Side-chain swaps in a minibinder against ArdA

How does a small protein grip a surface where charged groups lie beside oily ones? Burying nonpolar atoms is favourable, but taking water away from a charge is costly unless a partner replaces it. This site on the bacterial antirestriction protein ArdA poses that problem. All structures and binding effects discussed here are computed, not measured.

Target sequence: MIKIYITDLAAYNNGHLIGEWIELPMDEEKLQGKITEILSTGAEVCGDGEHEEIFITDYESEFMRINEYDSIKKLNEIAEAVEGLGENELKAIRFLMDNNLANDFEEAIERYEDVIIHENVTMEDIAYDFINECYGVDSLPSIIANNIDYEAIGRELEMDGRYFEVDSDIFEYLG

Starting minibinder, 64 residues: GVEEFVENVARSVLEAGPHLHESGRVRLLRMDLIKYAEEAGFSEEEIKPYLSLEARRRLLEEGQ

Computed backbone of the complex, before any changes:
Amino acid sequence: MIKIYITDLAAYNNGHLIGEWIELPMDEEKLQGKITEILSTGAEVCGDGEHEEIFITDYESEFMRINEYDSIKKLNEIAEAVEGLGENELKAIRFLMDNNLANDFEEAIERYEDVIIHENVTMEDIAYDFINECYGVDSLPSIIANNIDYEAIGRELEMDGRYFEVDSDIFEYLG
Amino acid sequence: GVEEFVENVARSVLEAGPHLHESGRVRLLRMDLIKYAEEAGFSEEEIKPYLSLEARRRLLEEGQ
């Protein structure tokens, strides 16, 4: 979900804050109608002719930054593209962009499924799960199973550069 | 050559980790390609085309 405050630029430059909070995605005709309404209101308040330009003066978004002159149409398309994604999918999209693993939203939306979020774990925990999946720790002789250095294995995994600590979680990028 | 090497490593990954999910297999394949390439006499540049996620998935599919 993306919320933006769409503002009449001409009214703003004349010292009047004329705008409306808009929740995206929205039907394109309805969205244009809202923009026309904002501009009409600003023109009436200012009394100086027709206004044609808007910009974004505030926003709420869980997964991306929004700049003042970003395309409203493009933001609406982005909001549609992420509709139905859960919190972890949005976190993965943000992670890819924040860490320069994706250059833009179009790349991030194509790659978020290649991100694994390991919640509330350490690299030692990841190492244990990995070794157990490979070999079945319970099937190893006890002298071997009881002497596996999972901290060392975790450090080796981390040195490959595919694990990122984010708060108490570890994000893994498979790409 | 390098193609036989990468195919052999992919086969060994499939044999070594019967309980691994796909994510575990692509992870292990990348690690093993990098680790064993030097011992096999291949440079990082020679194995680089095989390290992408798409290439690793293809190698594992072809090895099954």

Each variant carries a single swap in the binder and is compared with the parent sequence, meaning the best design so far. Residues belong to the binder unless described as the target's.

1. What does R57M do to complex formation? Result: Complex formation is predicted to be disfavoured. R57, in helix 4, forms a salt bridge with target D114. Methionine has no charge to offer, which may explain the decline, though the variant cannot be placed reliably on the target.

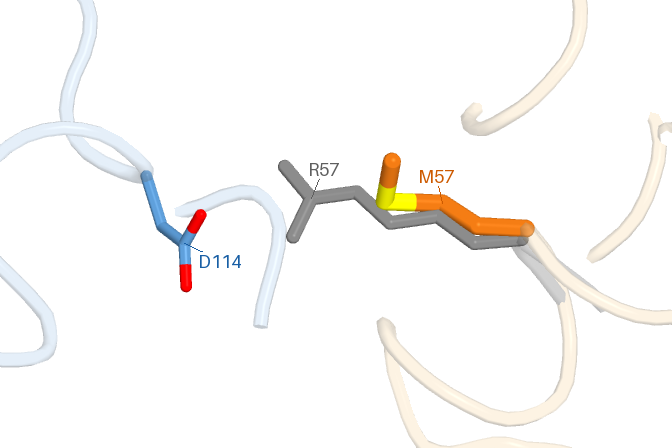
R57M beside target D114, with the old side chain gray, the new one orange and target residues blue. Each close-up shows one of several predicted models, with close polar atoms joined by dashes; some don't hold up in repeat predictions, and the text doesn't count them.

2. Is the P18D variant a poorer binder than the parent sequence? Result: Yes, it is predicted to be poorer. Loop residue P18 has no consistent target contact and the variant's position is uncertain, so contacts do not explain this. Proline's rigidity may help shape the loop.

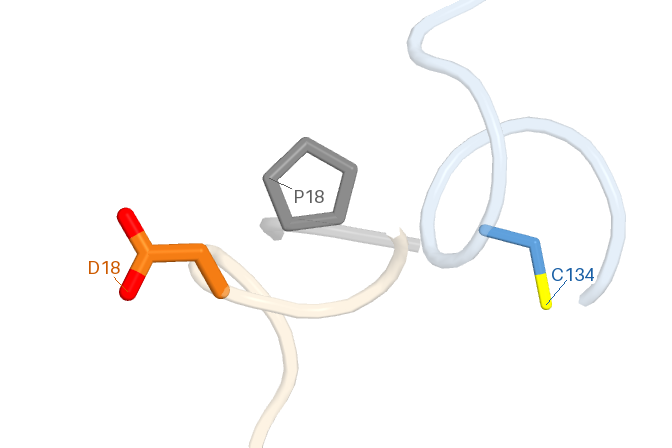
P18D, shown with target C134.

3. Is R57N bad news for binding? Result: Yes, the prediction is unfavourable. Asparagine is polar but short and neutral, so it cannot reproduce the salt bridge to target D114, and no dependable bound structure emerges. Taken with methionine, this suggests that charge helps here in this parent sequence.

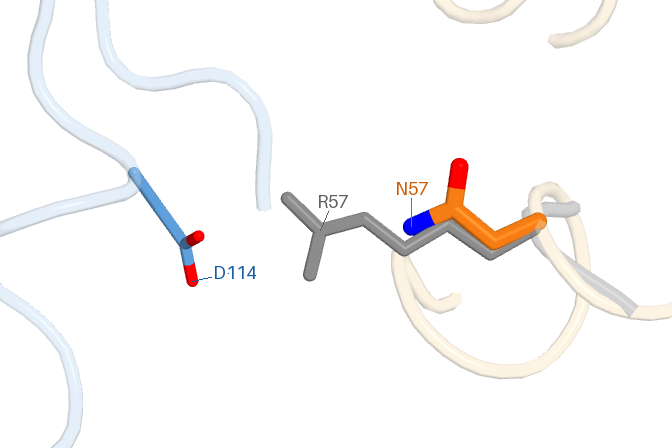
R57N, shown with target D114.

4. Can we order H21S without worrying about losing binding? Result: Yes, binding is expected to improve, and the swap is carried forward. In the loop, H21 only grazes target E133, whereas S21 hydrogen-bonds to it through both backbone and side chain. A small hydroxyl probably lets the loop settle close to the carboxylate. Elsewhere, R30 gains packing against target D160.

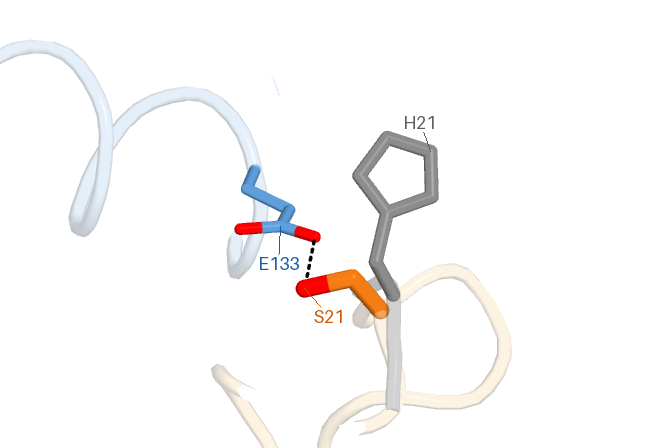
H21S, shown with target E133.

5. Is binding lost with R30H? Result: Yes, predicted binding declines. R30, in helix 2, lies against target D160 and forms a salt bridge with it, despite the like charge of target R162 nearby. Histidine, shorter and mostly neutral, probably cannot maintain that pairing, although its contacts are unresolved.

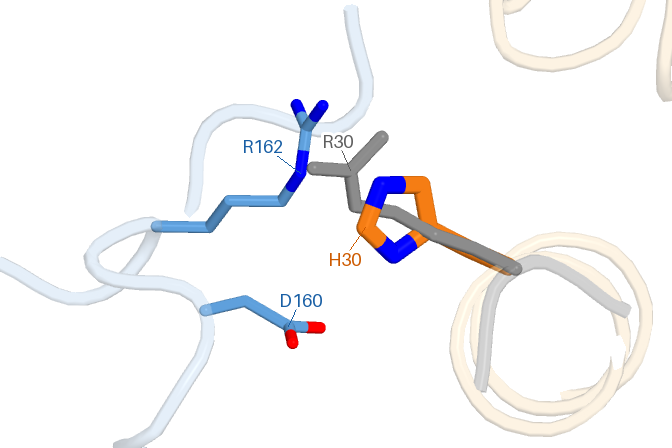
R30H, shown with target D160 and R162.

6. How does G24M affect complex formation? Result: Complex formation is predicted to be favoured, and M24 joins S21 in the parent sequence. G24, in helix 2, scarcely reaches target F130, while methionine nestles against target F130, E133 and C134. Its flexible, nonpolar chain plausibly fills space that glycine leaves empty. Other contacts shift too: R27 gains packing with target E172, R30 with target R162, and R56 hydrogen-bonds to the backbone of target G175. Meanwhile, L20 loses packing with target C134, R30 with target D160, and R27 gives up its hydrogen bond to target Y163.

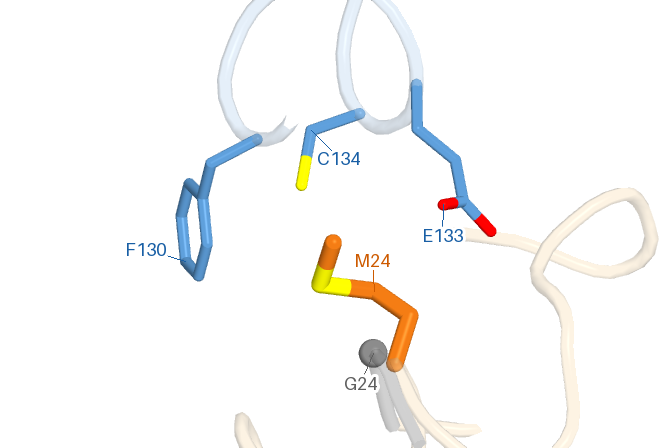
G24M, shown with target F130, E133 and C134.

7. Does G17F make a poorer binder than the parent sequence? Result: Yes, modelled binding is poorer. Loop residue G17 makes no lasting contact, whereas phenylalanine rests against target C134 and Y135. That added packing does not explain the decline. Perhaps the loop needs a backbone shape that glycine adopts more easily.

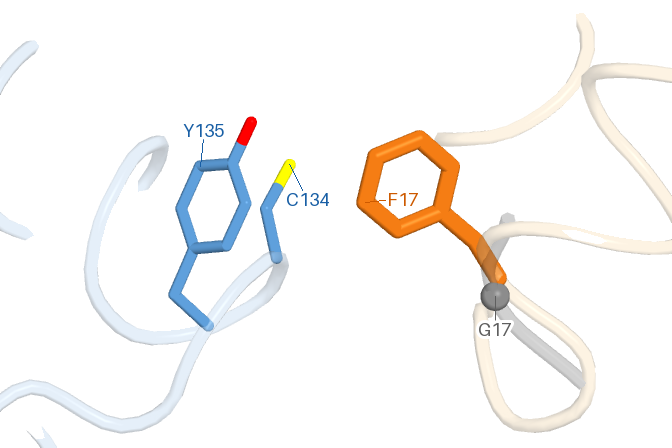
G17F, shown with target C134 and Y135.

8. Might M24R be bad news for binding? Result: Yes, predicted binding is far worse. M24 fits against target F130, E133 and C134, but the arginine variant finds no convincing placement. Although a glutamate is close, burying a charge beside the aromatic ring probably costs more than any pairing repays.

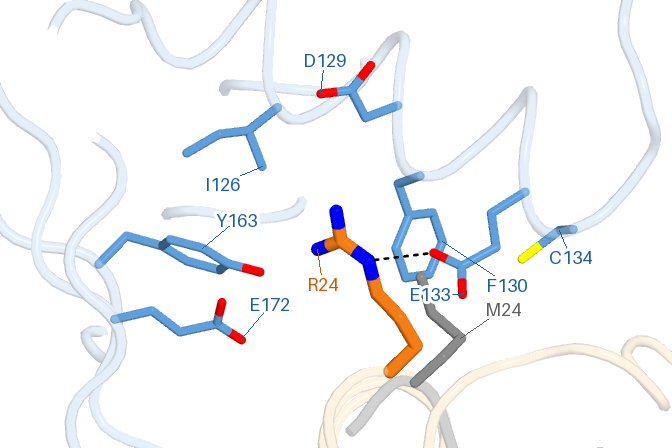
M24R among target residues including D129, F130, E133 and C134.

9. Can we order S21H and expect to keep binding? Result: No, binding is expected to drop sharply. Restoring histidine removes the serine that hydrogen-bonds to target E133 and leaves the bound arrangement uncertain. The preference for serine thus holds with M24 present too.

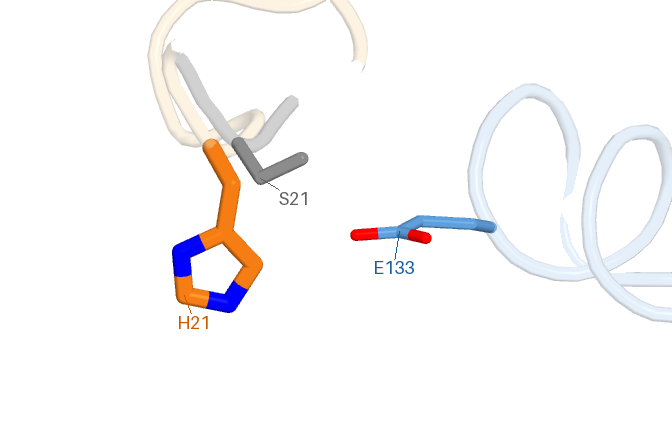
S21H, shown with target E133.

10. Does M24K cost us binding? Result: Yes, computed binding falls steeply. Methionine's packing against target F130, E133 and C134 gives way to a poorly defined complex. Lysine is similarly long and flexible, so its charged tip is the likely problem.

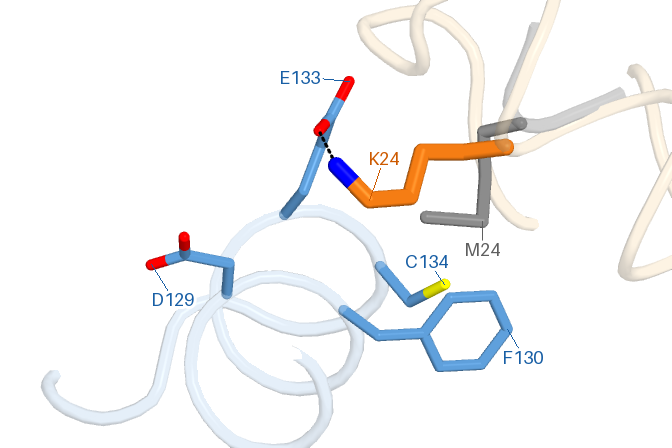
M24K, shown with target D129, F130, E133 and C134.

11. What would you predict for complex formation with R30Q? Result: It is predicted to be strongly disfavoured. R30 now pairs with target D160 and leans against target R162. Glutamine can hydrogen-bond but lacks arginine's charge and reach, either of which may matter. The variant's own contacts cannot be assigned with confidence.

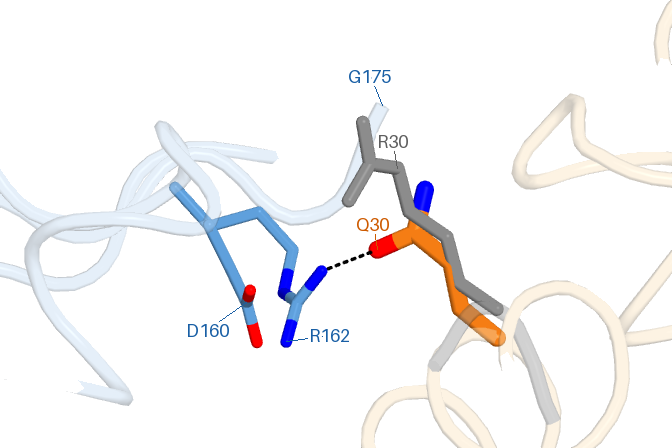
R30Q, shown with target D160, R162 and G175.

12. Is the M24Q variant a poorer binder than the parent sequence? Result: Yes, it is predicted to be much poorer. No reliable structure shows glutamine taking over the contacts with target F130, E133 and C134. Since it is neutral and close to methionine in size, polarity even without charge seems unwelcome here.

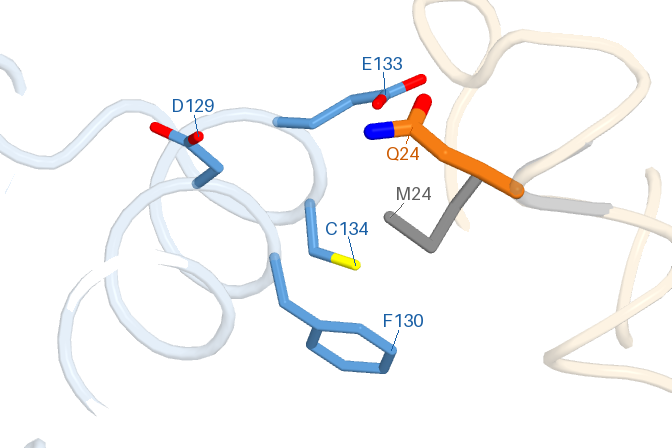
M24Q laid onto the parent sequence's pose, with target D129, F130, E133 and C134.

13. Does S23L spell trouble for binding? Result: No, the prediction is good news, and L23 enters the parent sequence. In helix 2, S23 merely brushes target I116 and L174, while leucine packs against both, probably burying more nonpolar surface. H19 also gains a hydrogen bond to the backbone of target C134. R27 loses packing with target E172, and R57 loses its salt bridge to target D114, so that bridge appears dispensable in this setting.

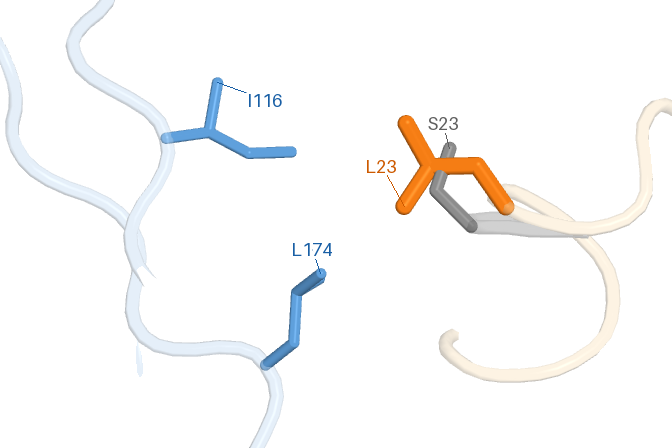
S23L, shown with target I116 and L174.

14. Can we order L20A without risking binding? Result: No, binding is expected to drop. In the current parent sequence, loop residue L20 lies against target E133 and C134, where alanine keeps no steady contact. H19 also loses its hydrogen bonds to the backbone of those residues, although R27 gains packing with target F130. Leucine may help seat the whole loop.

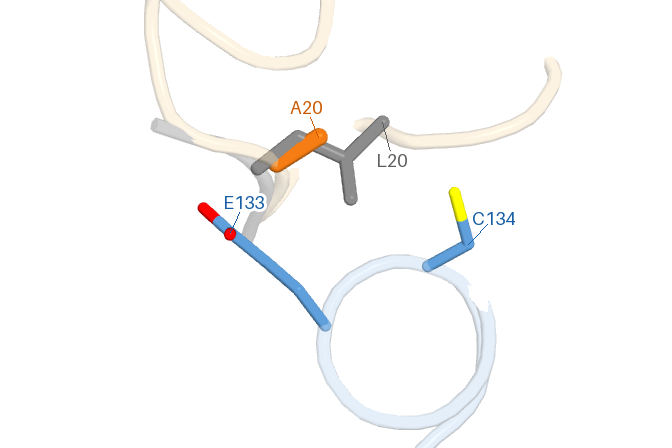
L20A, shown with target E133 and C134.

15. Is binding lost with L20Y? Result: Yes, modelled binding declines. Tyrosine retains leucine's packing with target C134 but not with target E133, and H19 again loses its hydrogen bonds to the target backbone. With both a smaller and a larger residue faring worse, shape seems to count for more than bulk.

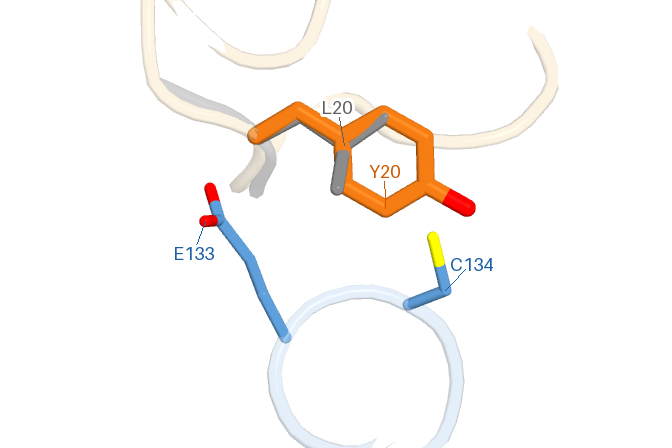
L20Y, shown with target E133 and C134.

16. What happens to complex formation with R27H? Result: It is predicted to be heavily disfavoured. R27 reaches from helix 2 to form a salt bridge with target E172. Histidine is probably too short and too rarely charged to substitute, and the variant has no well-defined bound position.

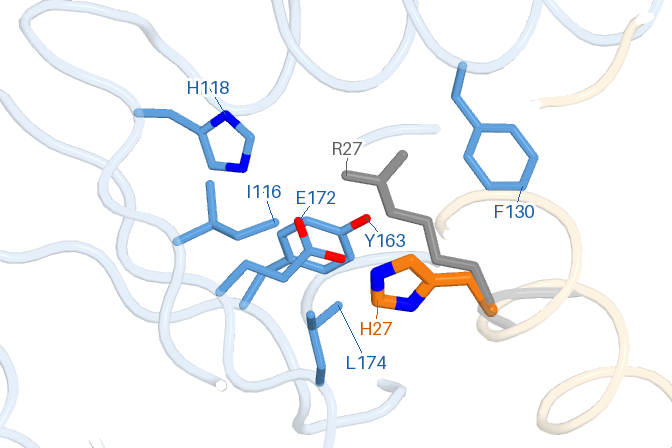
R27H laid onto the parent sequence's pose, with target residues including F130, Y163 and E172.

17. With L23 now in place, is M24R bad news for binding? Result: Yes, a large loss is again predicted. Methionine's contacts with target F130, E133 and C134 once more have no clear replacement. Better packing next door apparently cannot offset a charge at this position.

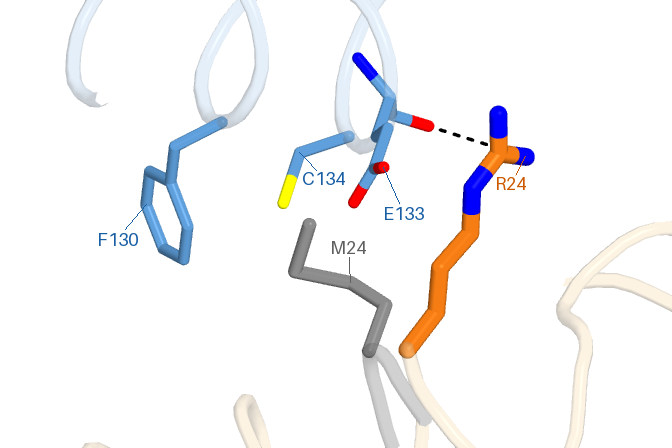
M24R, shown with target F130, E133 and C134.

18. Can we order L28V without fear of losing binding? Result: Yes, binding is expected to hold about steady, and the parent sequence stays as it is. L28, in helix 2, sits against target F130, while the shorter valine only skims target F130 and C134. Close packing here may contribute little.

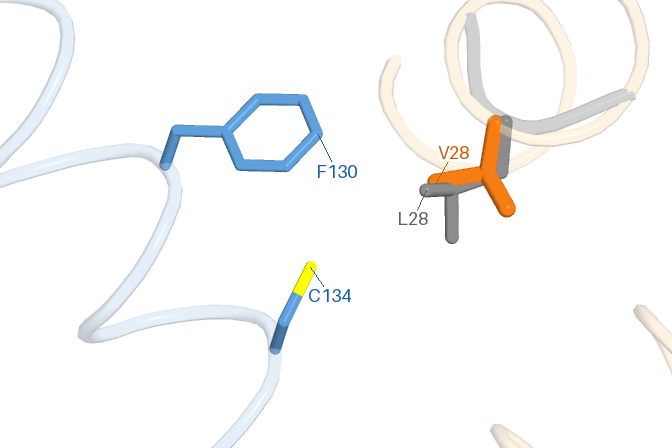
L28V, shown with target F130 and C134.

19. Does L28I give up any binding? Result: No, predicted binding is roughly preserved, and L28 is retained. Isoleucine trades leucine's packing against target F130 for light contact with target F130 and C134. As with valine, this suggests tolerance for different aliphatic shapes.

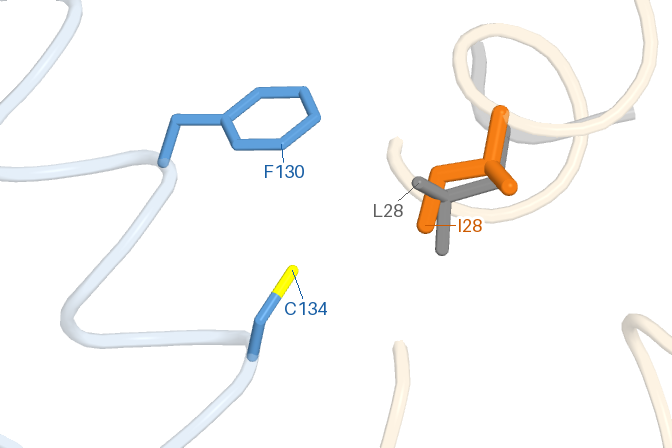
L28I, shown with target F130 and C134.

The best design overall is variant 13, which combines H21S, G24M and S23L. It is predicted to bind far better than the start, and its interface is modelled with confidence.

Final sequence: GVEEFVENVARSVLEAGPHLSELMRVRLLRMDLIKYAEEAGFSEEEIKPYLSLEARRRLLEEGQ

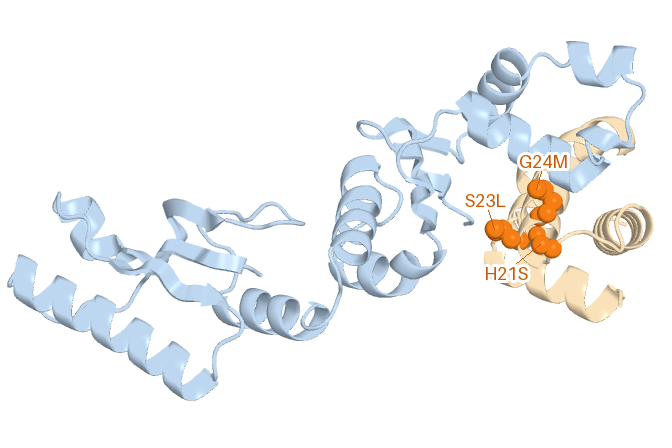
The whole final complex, with the target pale blue, the binder pale orange and side chains that differ from the start as orange spheres.

What, then, does this target want from a binder? The predictions favour a nonpolar face on helix 2, with methionine at 24 against target F130, E133 and C134, and leucine at 23 against target I116 and L174. Position 28 accepts leucine, valine or isoleucine. In the preceding loop, they favour serine at 21 for hydrogen bonding to target E133, and leucine at 20, which appears to help H19 meet the target backbone.

Around this core they favour arginine at 27, paired with target E172, and at 30, although the final model lacks the bridge to target D160 and leaves that preference partly unexplained. Arginine is also preferred at 57 in the starting design, but its bridge does not persist. M31 packs against target F130 and L157, L53 meets target D114 and L174, and R56 hydrogen-bonds to the backbone of target L174 and G175, though no swap tests their importance.

The predictions argue against charged or polar side chains at 24, histidine at 21, alanine or tyrosine at 20, and shorter, neutral replacements for the tested arginines. They also counsel care at G17 and P18, since a loop residue can matter without steadily touching the target.